# Editing a minibinder against a PadR domain

Our target was a transcription regulator PadR N-terminal domain-containing protein from Bacillota.

Target sequence: MLPSQMMKGILDNCILIVIAQEDTYGYDISQKLKSYGFSDISEGTIYPLLLRLEKNGCINSEFRKSASGPNRKYYTITKAGHLEIQDFMKHWKELQQGVAAVMGGYAYES

Starting binder, 90 residues: SREELEPILQEFLYRVMEPLDPGDPDVAYLSRAIGFSALDALDAEDDEEVRKALKKVRKLAKKLKKKGHEEVARIIAEQADIVERYLDEN

Predicted complex (target, then binder):
Amino acid sequence: MLPSQMMKGILDNCILIVIAQEDTYGYDISQKLKSYGFSDISEGTIYPLLLRLEKNGCINSEFRKSASGPNRKYYTITKAGHLEIQDFMKHWKELQQGVAAVMGGYAYES
Amino acid sequence: SREELEPILQEFLYRVMEPLDPGDPDVAYLSRAIGFSALDALDAEDDEEVRKALKKVRKLAKKLKKKGHEEVARIIAEQADIVERYLDEN
Repeated sequence: MLPSQMMKGILDNCILIVIAQEDTYGYDISQKLKSYGFSDISEGTIYPLLLRLEKNGCINSEFRKSASGPNRKYYTITKAGHLEIQDFMKHWKELQQGVAAVMGGYAYES
Repeated sequence: SREELEPILQEFLYRVMEPLDPGDPDVAYLSRAIGFSALDALDAEDDEEVRKALKKVRKLAKKLKKKGHEEVARIIAEQADIVERYLDEN
């Protein structure tokens, strides 16, 4: 199990990336994350993260009327949200390279 | 201690958000405001700021009561009371 602090930062950016690809709502985000392999994610986990992202200025929210379904709270990404994604992707690449180097040492010795 | 307080404030955040549907337009503004105040408590650096955030949560719960959401308002106010009692005892 990943440390909870690390998982929160990862999930925040995964949520941002989903929203950056298209404006969407909380249930859709949770379903998309599950389809990518985050099987332990619950809607209870998603809503507090969306709230924090909004409070930090990375996303905005608005209600959109639907002709055929319930009105839903949609999220849109901000400029600050895009910058956060770029920073995350840079640091993630650095982490992947470091972990790969360490793991290469294990494979050589085993 | 701060180490013990953080999980209590995490639980507080989830407990005050649980009875509210952030997608329900009738309560959306208050739900967002309550969540922001709970996050302020979680991010607070000292007990005084936590108490300030709890006061905001109680004020918003009163607004929920005025809108006809009395049971939800009671639950949220009770969660603020739980945190306040912890602060008073520690």

Every structure and binding outcome here was computed rather than measured.

## 1. P22Y

We began with P22Y, trading a rigid loop proline in the binder for an aromatic tyrosine. The starting design had no reliable docking position, so we could not say what P22 touched.

The predicted change in binding was essentially none. The mutant's placement was just as uncertain, and the starting design remained the running best.

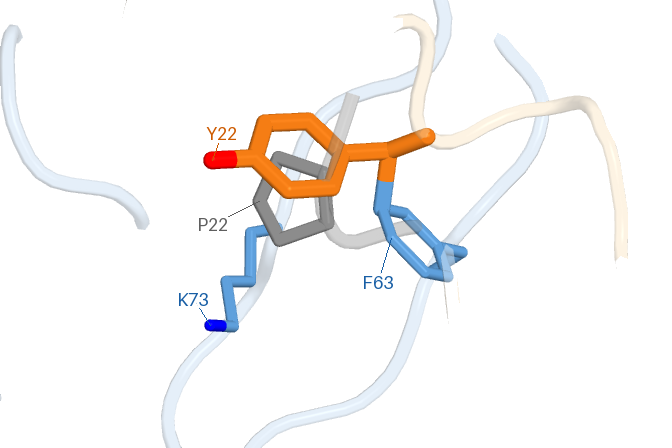
P22Y near target F63 and K73, with the old binder overlaid on the new pose, the old side chain gray, the new one orange and target residues blue. Each close-up shows one of several predicted models, with close polar atoms joined by dashes; the text goes by what most predictions agree on, which may be fewer bonds.

## 2. L39A

Next, L39A cut a leucine in the binder's second helix down to alanine. L39 had no dependable contacts either.

With L39A introduced, predicted affinity fell. The binder still did not settle, so we could only guess that the lost hydrophobic surface mattered.

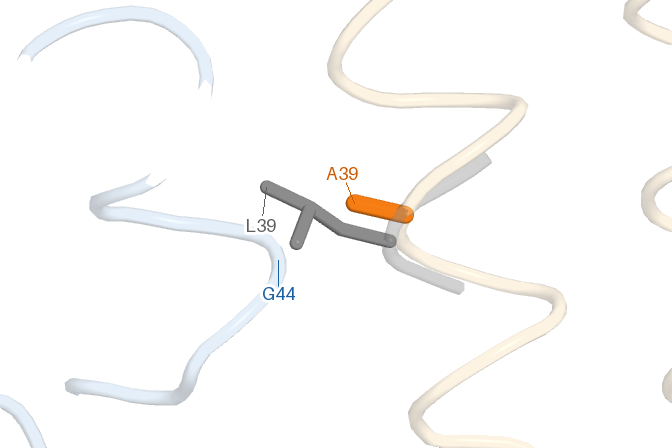
L39A near target G44, with the old binder overlaid on the new pose.

## 3. L39Y

L39Y gave that same leucine, its partners unknown, a bulky ring and a hydroxyl.

The prediction flagged an affinity loss, again without a trustworthy complex. Since smaller and larger replacements both did worse, leucine's size and shape may have suited the position.

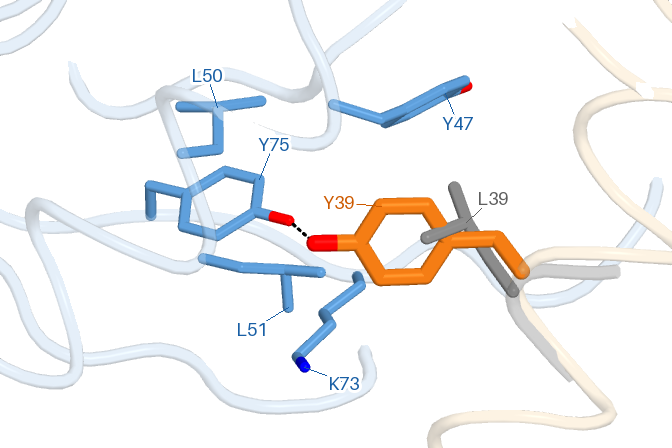
L39Y near target Y47, L50, L51, K73 and Y75, with the old binder overlaid.

## 4. A28R

A28R put a long, positive arginine in the second helix, replacing an alanine with no established contacts.

In the modelling, this mutant underperformed the running best. Its docking stayed unresolved, leaving no contacts to explain why.

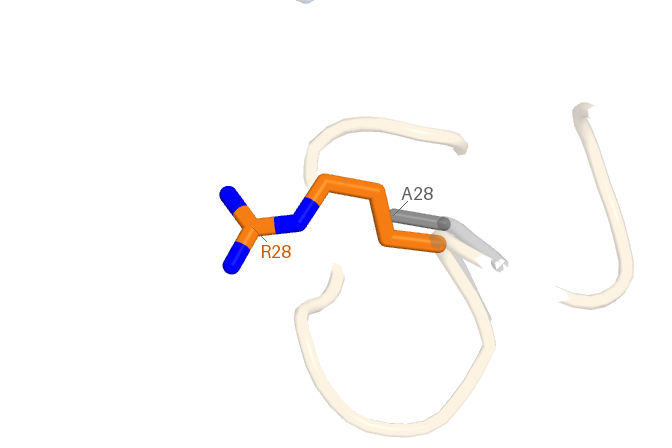
A28R with the old binder overlaid and no target residue close enough to draw.

## 5. D43S

Farther along that helix, D43S swapped an aspartate, also without known partners, for a neutral serine.

Put simply, D43S was predicted to make the binder stick less tightly. The missing charge may have mattered, but no dependable structure emerged to show it.

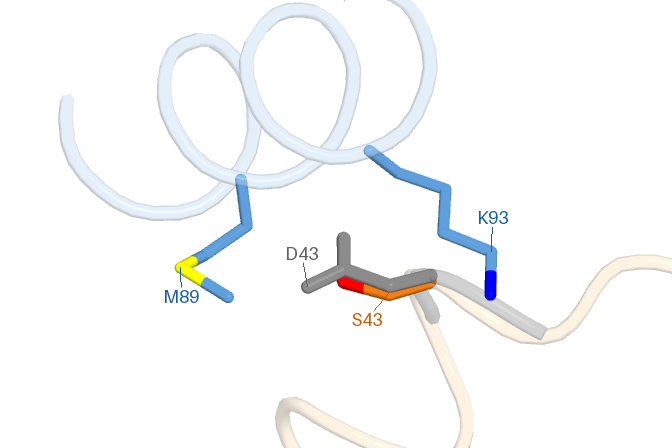
D43S near target M89 and K93, with the old binder overlaid.

## 6. F36E

F36E turned a second-helix phenylalanine into a negative glutamate. We had no firm view of what the ring touched.

The computed change in binding was a decrease. The placement remained doubtful, so the loss of a hydrophobic ring was only a possible cause.

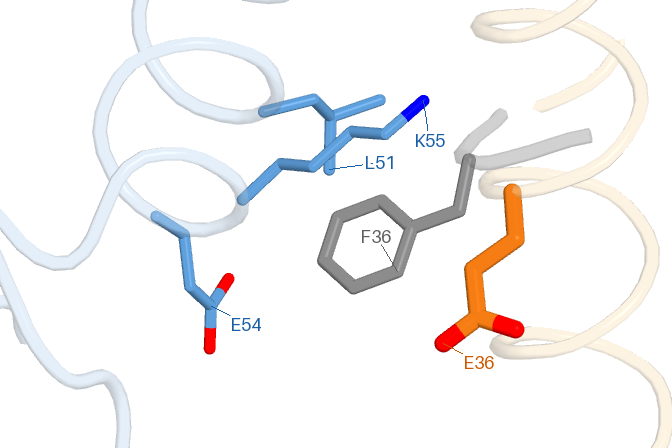
F36E beside target L51, E54 and K55.

## 7. P25E

P25E placed glutamate in the loop between the binder's first two helices. The outgoing proline had no assignable contacts.

With P25E introduced, predicted affinity rose sharply, and this mutant became the running best. We now had a credible complex, in which binder E25 lay against target F63 and hydrogen-bonded to target N71. Glutamate offered a polar tip that proline lacked, and it may also have freed the loop to fit the target's strands.

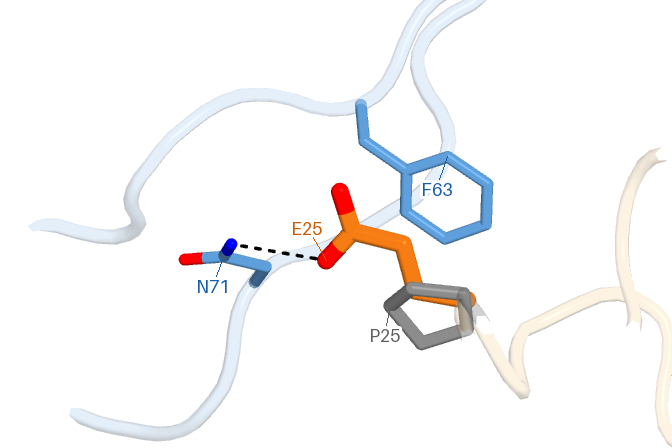
P25E beside target F63 and N71.

## 8. A28I

Working from the P25E design, we came to A28I, which added a branched hydrophobic side chain. Binder A28 rested against target F63.

The prediction flagged a large affinity loss. The binder no longer docked reliably. Arginine had also done worse here, suggesting that there was little room beside the target's ring for more than a methyl group.

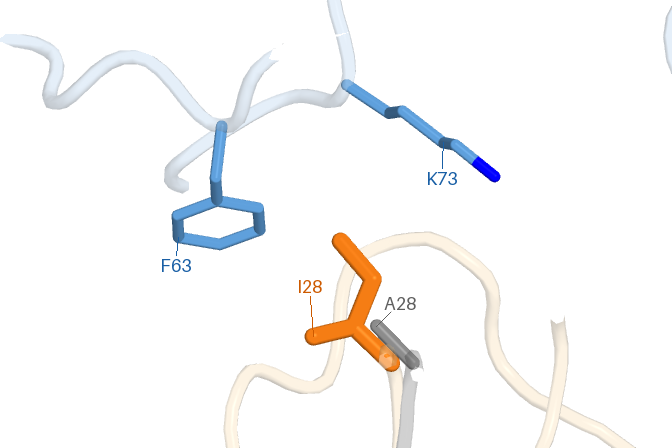
A28I beside target F63 and K73.

## 9. Y29N

Next door, Y29N replaced tyrosine with a smaller, polar asparagine. Y29 had no consistent contact with the target.

This mutant fell far short of the running best in predicted binding. N29 made no lasting contact either, but binder Y14 lost its packing against target P48, and binder E25 lost its hydrogen bond to target N71. Perhaps the tyrosine had supported the binder's own shape, holding other residues in place.

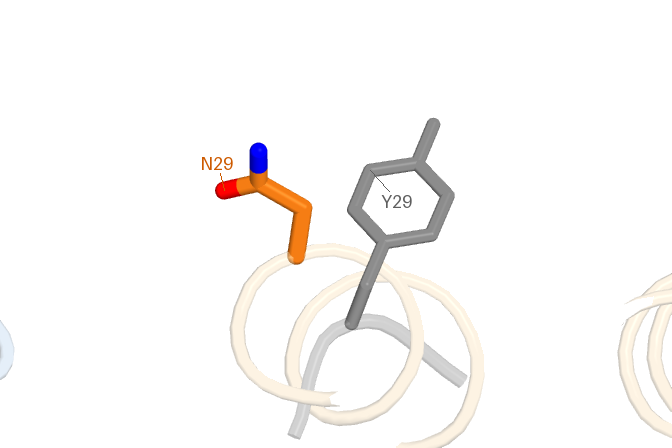
Y29N, with no target residue close enough to draw.

## 10. R32I

R32I exchanged a positive side chain in the second helix for a hydrophobic one. Binder R32 formed a salt bridge with target E54.

In short, the binder was expected to hold on far less tightly. Its placement became uncertain, plausibly because isoleucine offered the target's carboxylate neither a charge nor a hydrogen bond.

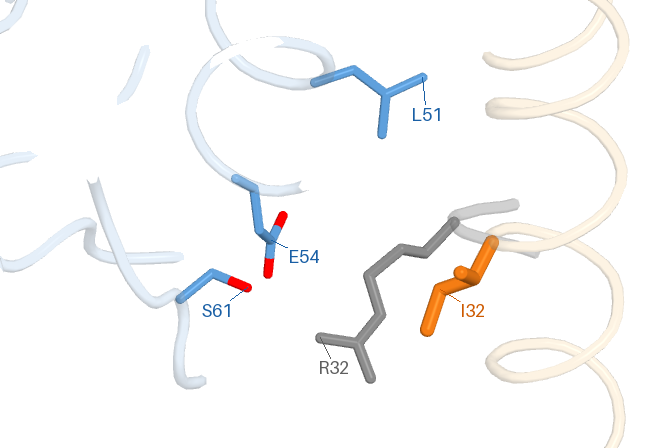
R32I beside target L51, E54 and S61.

## 11. R32H

R32H replaced the same salt-bridging arginine with histidine, which is shorter and mostly neutral.

The predicted change in binding was a decrease, though a milder one than with isoleucine. Binder H32 hydrogen-bonded to target E54. That suggested an order of preference: a long positive partner first, a polar one second and a hydrophobic one last.

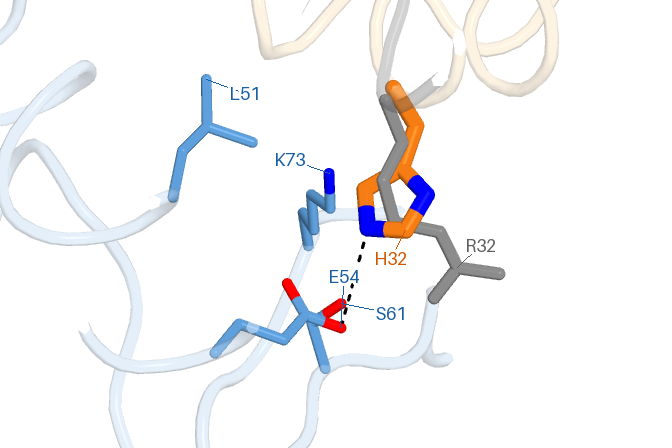
R32H beside target L51, E54, S61 and K73.

## 12. D40N

D40N kept the side chain's size while removing its charge. Binder D40, in the second helix, made a salt bridge with target K55.

With D40N introduced, computed affinity fell steeply. No reliable binding position survived. Because the two residues are so alike in shape, the charge was probably what counted.

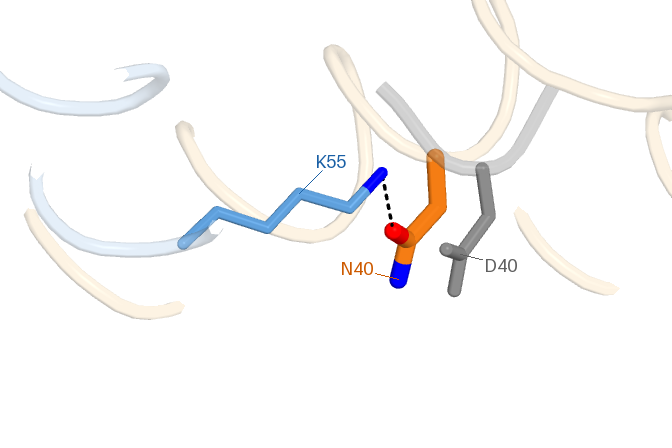
D40N beside target K55.

## 13. L39H

We returned to position 39 with L39H, introducing a polar ring. In the running best, the leucine nestled against target L51, R52 and K55.

The prediction flagged a large loss of affinity, and the docking became unreliable. Leucine likely matched the greasy surface formed by target L51 and the stems of the two basic residues. That reading also fitted the earlier mutants, with alanine too small and tyrosine too bulky.

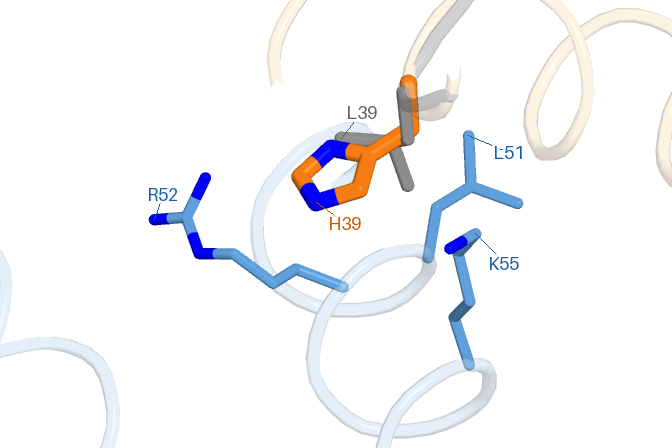
L39H beside target L51, R52 and K55, with the mutant overlaid on the earlier pose.

## 14. D21E

D21E lengthened an acidic side chain at the end of the binder's first helix by one carbon. D21 had no persistent target contact.

This mutant outperformed the running best in predicted binding and took its place. Binder E21 hydrogen-bonded to target Y47 and made a backbone-to-backbone hydrogen bond with target K73.

The binder also shifted. Its L13 gained packing against target Y47 and L51, and its Y14 against target E43. Meanwhile, binder Y14, P22 and E25 lost their packing against target P48, Y47 and F63, respectively. The extra reach probably helped, although the whole rearrangement may have contributed.

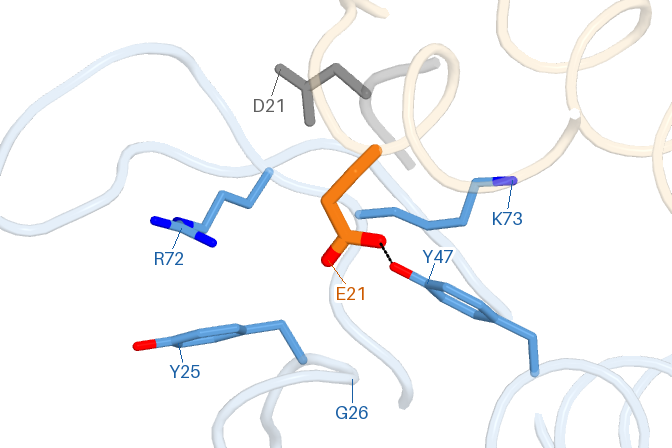
D21E near target Y25, G26, Y47, R72 and K73, with the old binder overlaid.

## 15. L20A

With P25E and D21E in place, L20A shortened a first-helix leucine that only grazed target F63 and K73.

Put plainly, the binder was predicted to stick far less tightly. It lost its well-defined placement. Such light contacts hardly explained that, so L20 may have been bracing the helix and its neighboring loop.

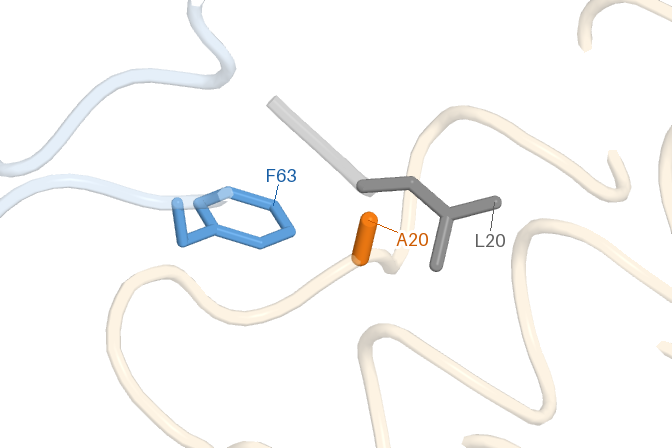
L20A beside target F63.

## 16. L13I

L13I kept a first-helix side chain hydrophobic but moved its branch toward the backbone. Binder L13 sat against target Y47, P48 and L51.

The predicted change in binding was an increase, making this the running best. I13 kept Y47 and P48 but gave up L51, and binder Q10 replaced binder Y14 against target G44. The new shape may have seated the helix better, though the contacts alone did not settle the reason.

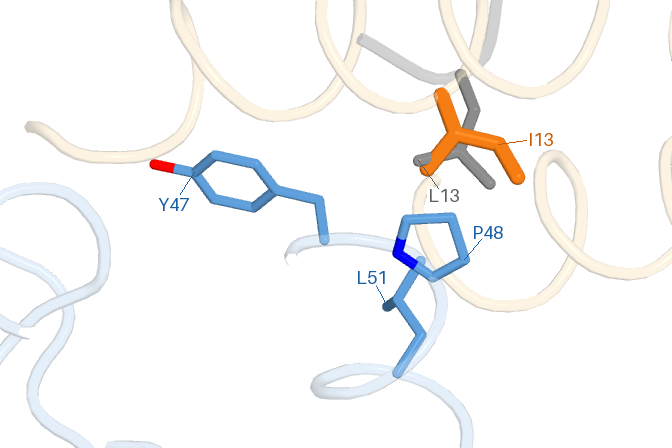
L13I beside target Y47, P48 and L51.

## 17. D43E

D43E lengthened an acidic side chain in the second helix. Binder D43 formed a salt bridge with target R52.

With D43E introduced, predicted affinity held about steady, and the edit was not kept. The glutamate made the same salt bridge. Given serine's poorer showing in the starting design, charge seemed to matter more here than length.

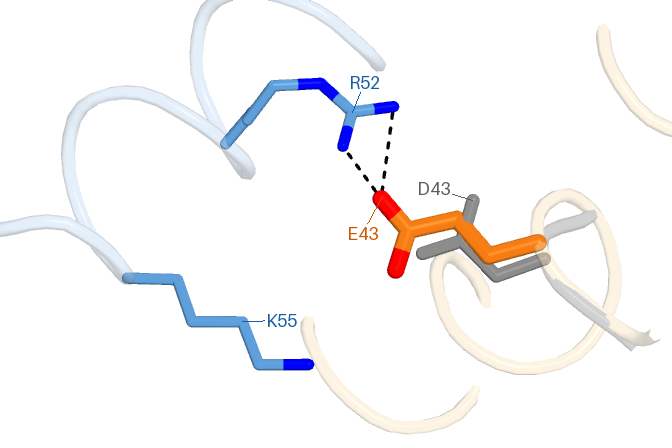
D43E beside target R52 and K55.

## What this target wanted

The best design overall carried P25E, D21E and L13I. It had a confidently modelled interface and was predicted to bind far better than the start.

Final binder: SREELEPILQEFIYRVMEPLEPGDEDVAYLSRAIGFSALDALDAEDDEEVRKALKKVRKLAKKLKKKGHEEVARIIAEQADIVERYLDEN

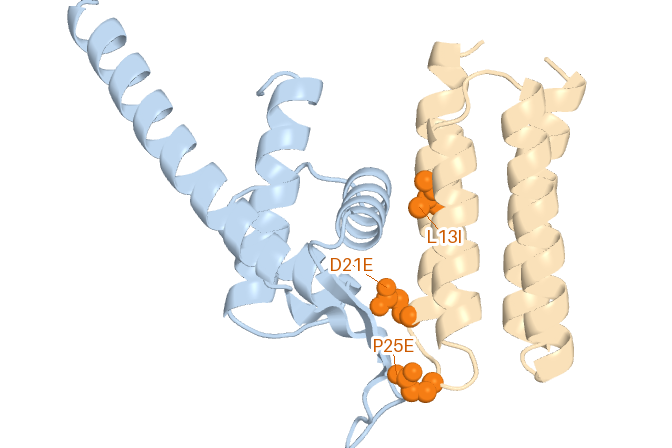
The whole final complex, with the target pale blue, the binder pale orange and side chains differing from the start as orange spheres.

The predictions favored a hydrophobic center, with binder I13, Y14, M17, F36, L39 and L42 covering the target's Y47, P48 and L51. Shape mattered: isoleucine beat leucine at 13, while leucine beat every replacement at 39. Positions 14, 17 and 42 went untested.

Around that center, they favored complementary charges: binder R32 by target E54, D40 by target K55, and either acid at 43 by target R52. Binder E6 also paired with target K8, though it was never edited.

Near the target's strands, they favored glutamate at binder positions 21 and 25, which in the final model hydrogen-bonded to target Y47 and the backbone of target F63, respectively. Backbone hydrogen bonds joined binder E21 and G23 to target K73 and N71, while the binder's small A28 and S31 lay against target F63.

Finally, the predictions argued against enlarging binder A28, neutralizing the charged partners, putting polar side chains at 36 or 39, and trimming L20 or Y29, which seemed to matter despite little direct contact with the target.